The target was the flagellar secretion chaperone FliS from Lachnospiraceae.

Target sequence: MKKETSVYASYANQKVLGATPAELTLMLYDGAIKFCNIAESAIEKKEIEKVHQNLLRAERIIEYLRATLDMKYPVAQDFDNMYSYIYKRLVEVNVTKEVEILQEINGHLHAIRDTWVQVMEKNHVRTPEAVGY

Starting minibinder: SFKRLLKKIKKLRKQMKIEKKLKKEIKKNKKVKKEYEKVDKKVFKMAEEFFKANRVKASDNIEELEELLDFYINQ

Computed backbone of the complex, before any changes:
């Protein structure tokens, strides 16, 4: 078998390059939700470095989503406002460790994510199976 | 404000609920079919705007996407 790096790059390129923009967006929403869930559990267990690392990963996902918005469409500003708010709350909970802030963020991410899935179904885009949610 | 997207999501979900109700009624009346088609077009247009506004593409930065999506890749 070839080196792990070689095999990893092949699988990763194939999965990411083969996904539609809508599927990638859903994967990013699911990723942000998963990292927030891990961080919430880590707060309860007092695993502070784990909290920090997982919230940073969620923050990076939100930054990436903001960076790829197409501002030609008026709704993109609404997405940016929401992403900006979620980002600020992620930064805040990373400092304060207030689980209630994460629960609020989770609600917003699920609202966006669940609507995105419904929109994908309406447009006949197949919904990829998410890894544990 | 951050709540503006939430309002648009609520509106879209409301239109989808109306569409679903009209779809159930469609066999009863030609006018219901025409109303369904109007709502369906509106929902599709709103959905298309959502998709086009979020243009996450792998081709431009696959390495960053791989890092962000690590939990999918390392399964």
């Amino acid at each position: 078998m070839k080196k792990e790096t070689s095999v990893y790059a092949s699988y990763a390129n194939q999965k990411v390059l083969g996904a539609t923009p809508a599927e990638l967006t859903l994967m990013l929403y699911d990723g942000a939700i998963k990292f927030c869930n891990i961080a919430e559990s880590a707060i309860e267990k007092k695993e502070i470095e784990k909290v920090h690392q997982n919230l940073l990963r969620a923050e990076r996902i939100i930054e990436y989503l903001r960076a790829t918005l197409d501002m030609k469409y008026p709704v993109a500003q609404d997405f940016d406002n929401m992403y900006s708010y979620i980002y600020k709350r992620l930064v805040e909970v990373n400092v304060t460790k207030e689980v209630e802030i994460l629960q609020e963020i989770n609600g917003h991410l699920h609202a966006i994510r669940d609507t995105w899935v419904q929109v994908m179904e309406k447009n006949h885009v197949r919904t990829p199976e998410a890894v544990g949610y | 404000s951050f709540k503006r997207l939430l309002k648009k999501i609520k509106k879209l979900r409301k239109q989808m609920k109306i569409e679903k109700k009209l779809k159930k009624e469609i066999k009863k009346n030609k006018k219901v079919k025409k109303e369904y088609e109007k709502v369906d077009k509106k929902v599709f247009k709103m959905a298309e705007e959502f998709f086009k506004a979020n243009r996450v593409k792998a081709s431009d930065n696959i390495e960053e996407l791989e890092e962000l999506l690590d939990f999918y890749i390392n399964q």

All structures and outcomes here were computed from predictions of the interface, not measured.

The first design made the swap V56S in a binder loop, where valine had rested against the target's L24 and L28. It scored far below the starting design. No reliable binding pose emerged, probably because a small, polar serine was a poor partner for two leucines.

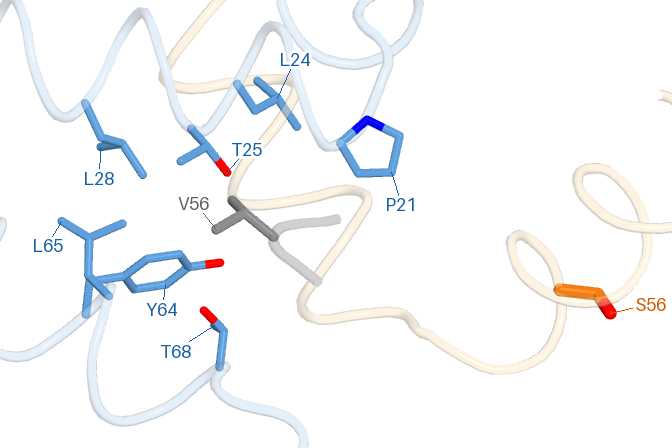
V56S, overlaid on the earlier pose, with the old side chain gray, the new one orange, and target residues including L24 and L28 blue. In every panel, a dashed line is a polar contact in that particular model; some don't hold up in repeat predictions, and the text doesn't count them.

V43E changed a valine in the binder's second helix that lay against the target's K122. Predicted binding was weaker than for the start. Although glutamate could in principle pair with lysine, the complex was modelled without confidence; nonpolar contact with the lysine's stem may have been more useful.

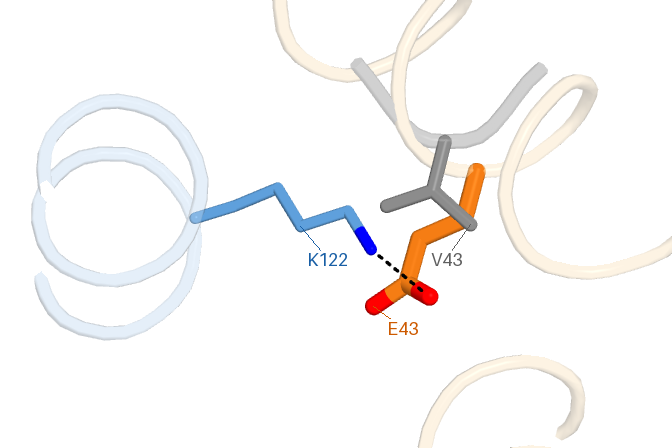
V43E beside the target's K122.

In the binder's third helix, L69D replaced a leucine that touched the target's M27 and L28. This design scored below the start. Its placement was uncertain, and the likely cost was burying a charge against hydrophobic side chains.

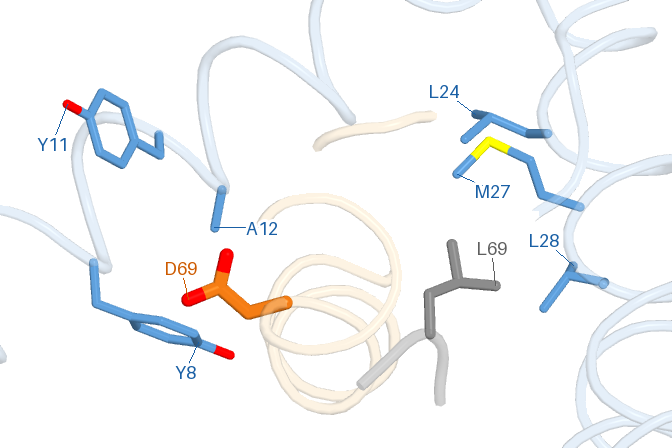
L69D, overlaid on the earlier pose, near the target's M27 and L28.

The next design combined A53L, A58L and F71V. Binder A53, in the second helix, had touched the target's A76 and shared a backbone hydrogen bond with its D70. A58, in the loop, had met target V16 and L17, while F71, in the third helix, had covered target G31, K34 and F35. Predicted binding was much weaker than for the start. No dependable pose resulted, and this design alone could not single out a cause.

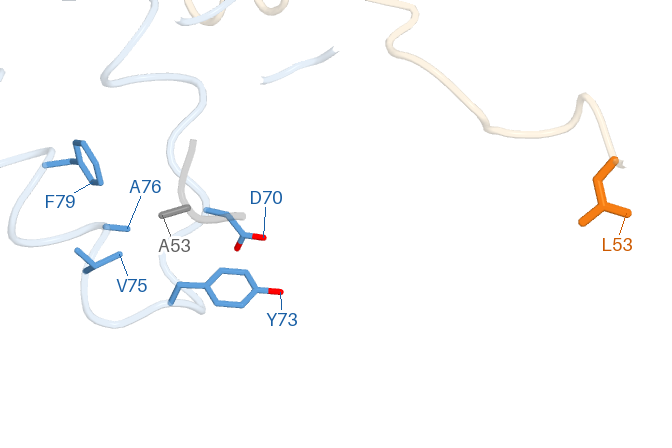
A53L, overlaid on the earlier pose, near the target's D70, Y73 and A76.

A53M, V56L and D70E came together. Binder A53 had contacted target D70 and A76, and V56 target L24 and L28; the binder's own D70 had no consistent partner. The combination scored far below the start. It could not be placed reliably, perhaps because larger side chains crowded position 53 or 56, though the effects were not separable.

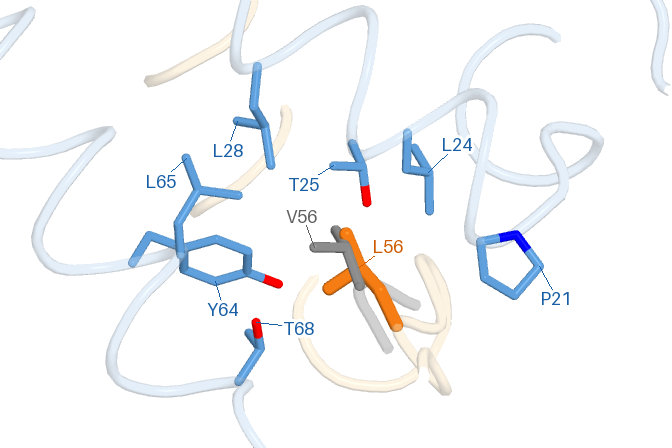
V56L near the target's L24, L28 and Y64.

A53L was then tried alone, at the alanine beside target D70 and A76. Against the start, predicted binding was far weaker. The pose was again unresolved, so this swap was enough to cause a loss like that of the earlier triple containing it. Leucine probably needed more room than the close approach of the two backbones allowed.

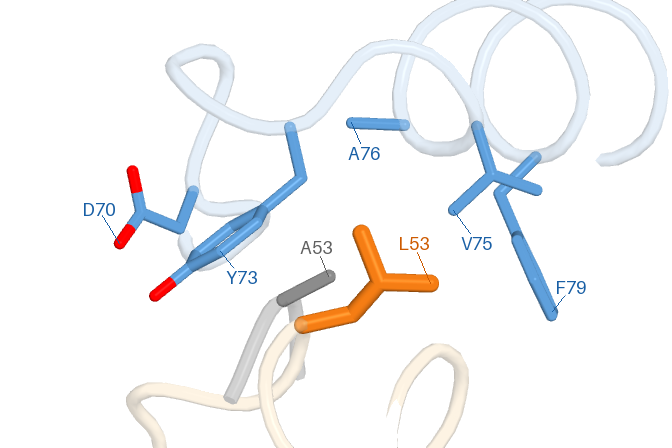
A53L among the target's D70, Y73, A76 and F79.

L12P altered a leucine in the binder's first helix that only grazed target T115 and V119. The design fell far below the start. No trustworthy pose was found; with so little contact to lose, the likelier cause was proline disrupting the helix.

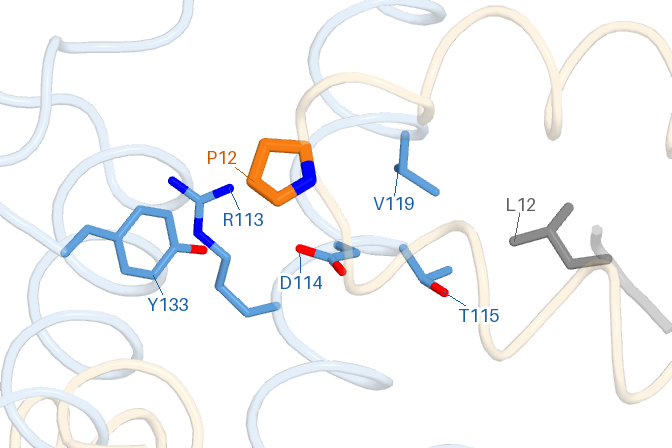
L12P, overlaid on the earlier pose, near the target's T115 and V119.

Further along that helix, E19R reversed the charge of a glutamate that formed a salt bridge with target K122. Predicted binding was stronger, and this design became the running best. R19 only brushed target K122 and N123. Elsewhere, binder A53 gained contact with target Y73, and binder N54 reached target L69 and hydrogen-bonded to Y29. The binder's R13, D40 and F51 lost their links to target A111, K122 and M120, respectively. The benefit may have come from the binder settling differently, since the arginine's own contacts did not explain it.

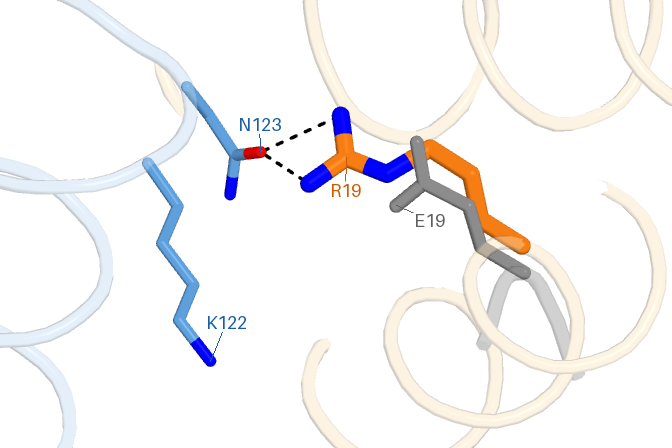
E19R beside the target's K122 and N123.

With R19 carried forward, F71G removed the binder ring that had lain across target G31, K34 and F35. It scored above the running best and was kept. The G71 backbone hydrogen-bonded to target K34, neighbouring Y72 settled onto target D30 and G31, and binder F51 reached target V125. Removing bulk plausibly let the end of the third helix sit closer.

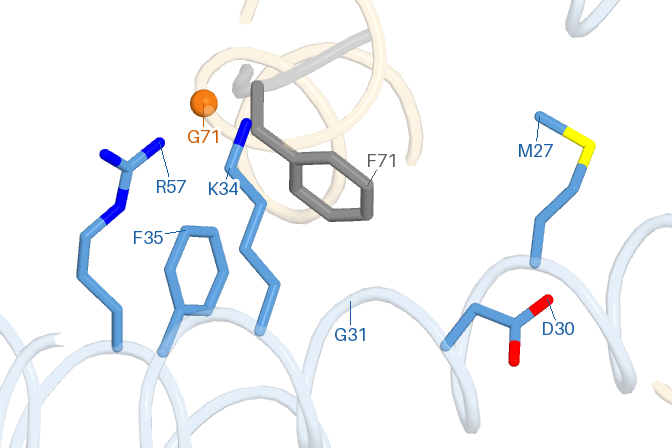
F71G near the target's D30, G31, K34 and F35.

The following design made three conservative swaps: L5I, R55K and I73L. Binder L5 had contacted target D78, F79, M82 and I112; loop residue R55, target P21 and W116; and I73, target Y11, A12, K15 and M27. Predicted binding was far weaker than for the running best. The complex had no reliable pose, suggesting that exact side-chain shape mattered at one or more of these sites.

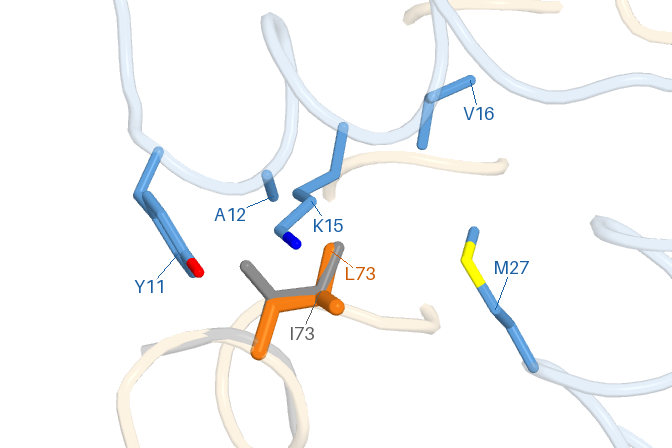
I73L among the target's Y11, A12, K15 and M27.

At the binder's C-terminus, Q75D replaced a glutamine in light contact with target K34. It scored level with the running best and was not kept. Aspartate also merely skimmed K34, perhaps because the chain end was too mobile to hold a salt bridge.

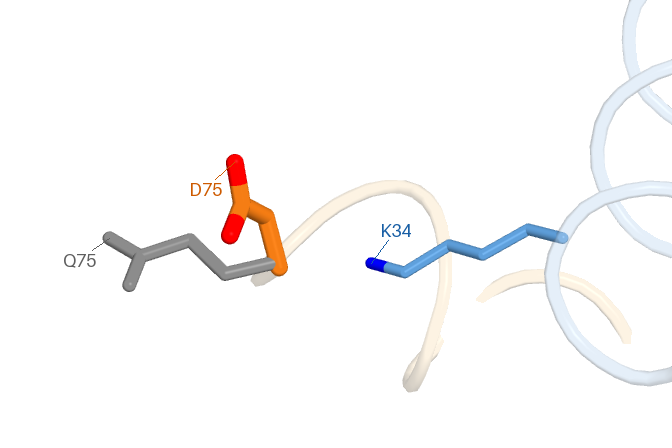
Q75D beside the target's K34.

At the other end, S1G changed a serine that just reached target N81. Predicted binding was essentially unchanged, and the running best stood. Glycine made the same faint contact, so the side chain apparently contributed little.

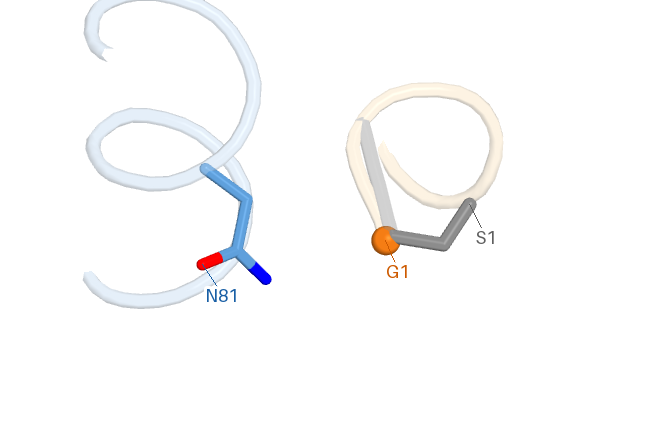
S1G beside the target's N81.

M16I, F51L and N54A were introduced together. In the binder's first helix, M16 had touched target Q118. In the second, F51 had met target A22, W116, V119 and V125, while N54 had leaned on target F79 and W116 and hydrogen-bonded to Y29 and Y83. The design scored above the running best, and all three swaps were carried forward. I16 retained Q118, L51 contacted target W116, V119 and N123, and A54 kept both aromatic partners without the hydrogen bonds. Binder R13 regained its bond to the target's A111 backbone, and binder F44 reached target R126. Smaller nonpolar residues may have fitted better around W116, but no swap could be credited individually.

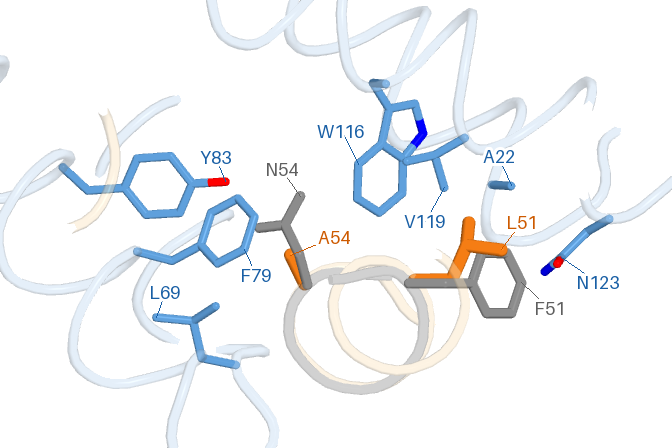
N54A and F51L near the target's F79, Y83, W116 and V119.

G71A added a methyl group where the binder's glycine now only grazed target K34, F35 and R57. The result was on a par with the running best, so glycine stayed. A71 lightly touched F35 and R57. Binder D70 and Y72 gained links to target A12 and K34, while R13 and I62 lost theirs to target A111 and L17. There seemed to be room for a small side chain, but no reward.

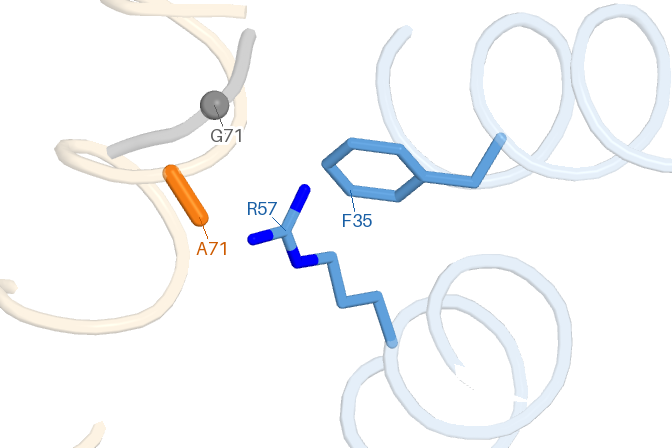
G71A near the target's F35 and R57.

In the binder's first helix, I9Q replaced an isoleucine seated against target I112 and T115. Predicted binding was much weaker than for the running best. Glutamine kept both partners. Binder R13 gained packing against T115 but lost its bond to target A111, and binder I16 and F50 lost contact with target Q118 and T115, respectively. A polar amide probably suited this largely nonpolar spot poorly and unsettled its neighbours.

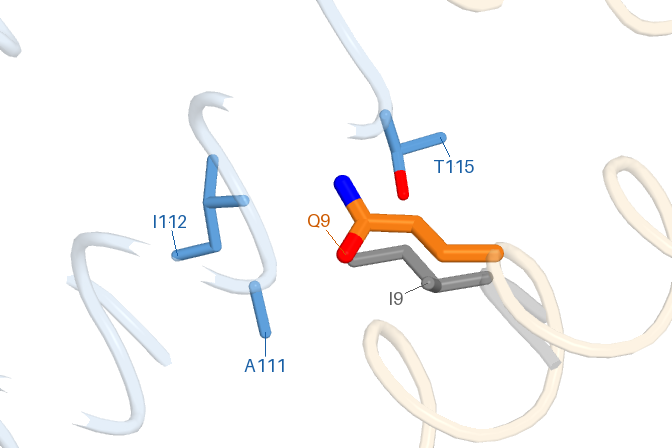
I9Q near the target's A111, I112 and T115.

R19D put an acid in place of the binder arginine that sat near the target's similarly charged K122. It scored far below the running best. D19 did form a salt bridge with K122, but binder R13 traded its hydrogen bonds to target A111 and T115 for simple packing against T115, and binder F50 lost contact with that threonine. Pairing with K122 may have drawn the first helix out of its preferred position, which would also fit glutamate scoring below arginine.

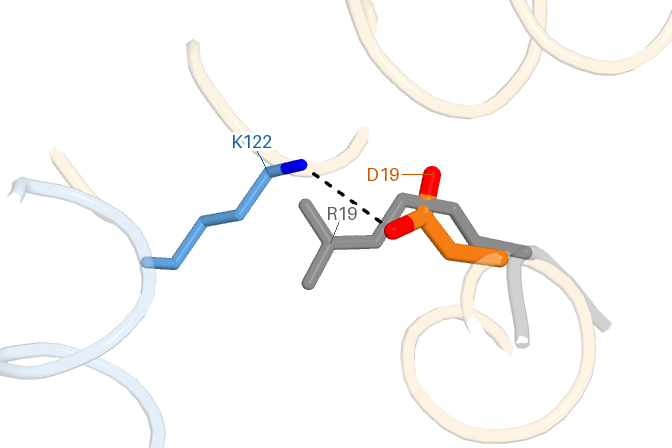
R19D beside the target's K122.

The best design overall carried M16I, E19R, F51L, N54A and F71G, and its predicted binding was far stronger than the start's, with a confidently modelled interface.

Final sequence: SFKRLLKKIKKLRKQIKIRKKLKKEIKKNKKVKKEYEKVDKKVFKMAEEFLKAARVKASDNIEELEELLDGYINQ

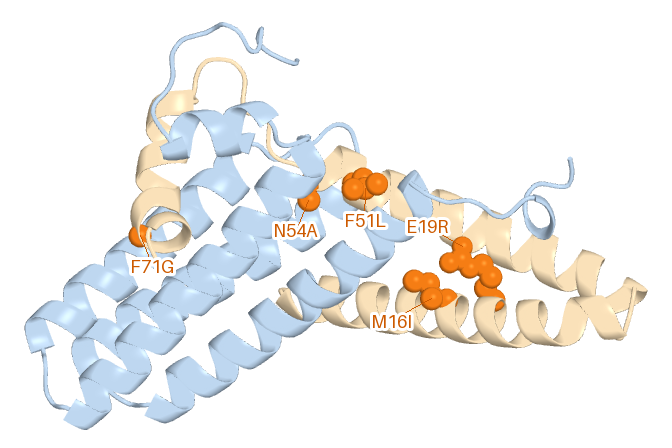
The whole final complex, with the target pale blue, the binder pale orange, and side chains that differ from the start as orange spheres.

Overall, the predictions favored hydrophobic binder residues on the target's nonpolar patches: I9 against I112 and T115, V56 against L24 and L28, and L69 against M27 and L28. They favored a small alanine at binder position 53, where the backbone bonded to target D70, and glycine or alanine over phenylalanine at 71. Binder L51 and A54, beside target W116, were supported only as a set with I16; likewise, L5, R55 and I73 were preferred as a group to their close analogues. Near target K122, arginine at binder position 19 scored above both acids despite their salt bridges, and valine at 43 above glutamate. The terminal swaps made little difference. The predictions disfavored polar or charged residues at the hydrophobic anchors, bulk at position 53, and proline within the first helix.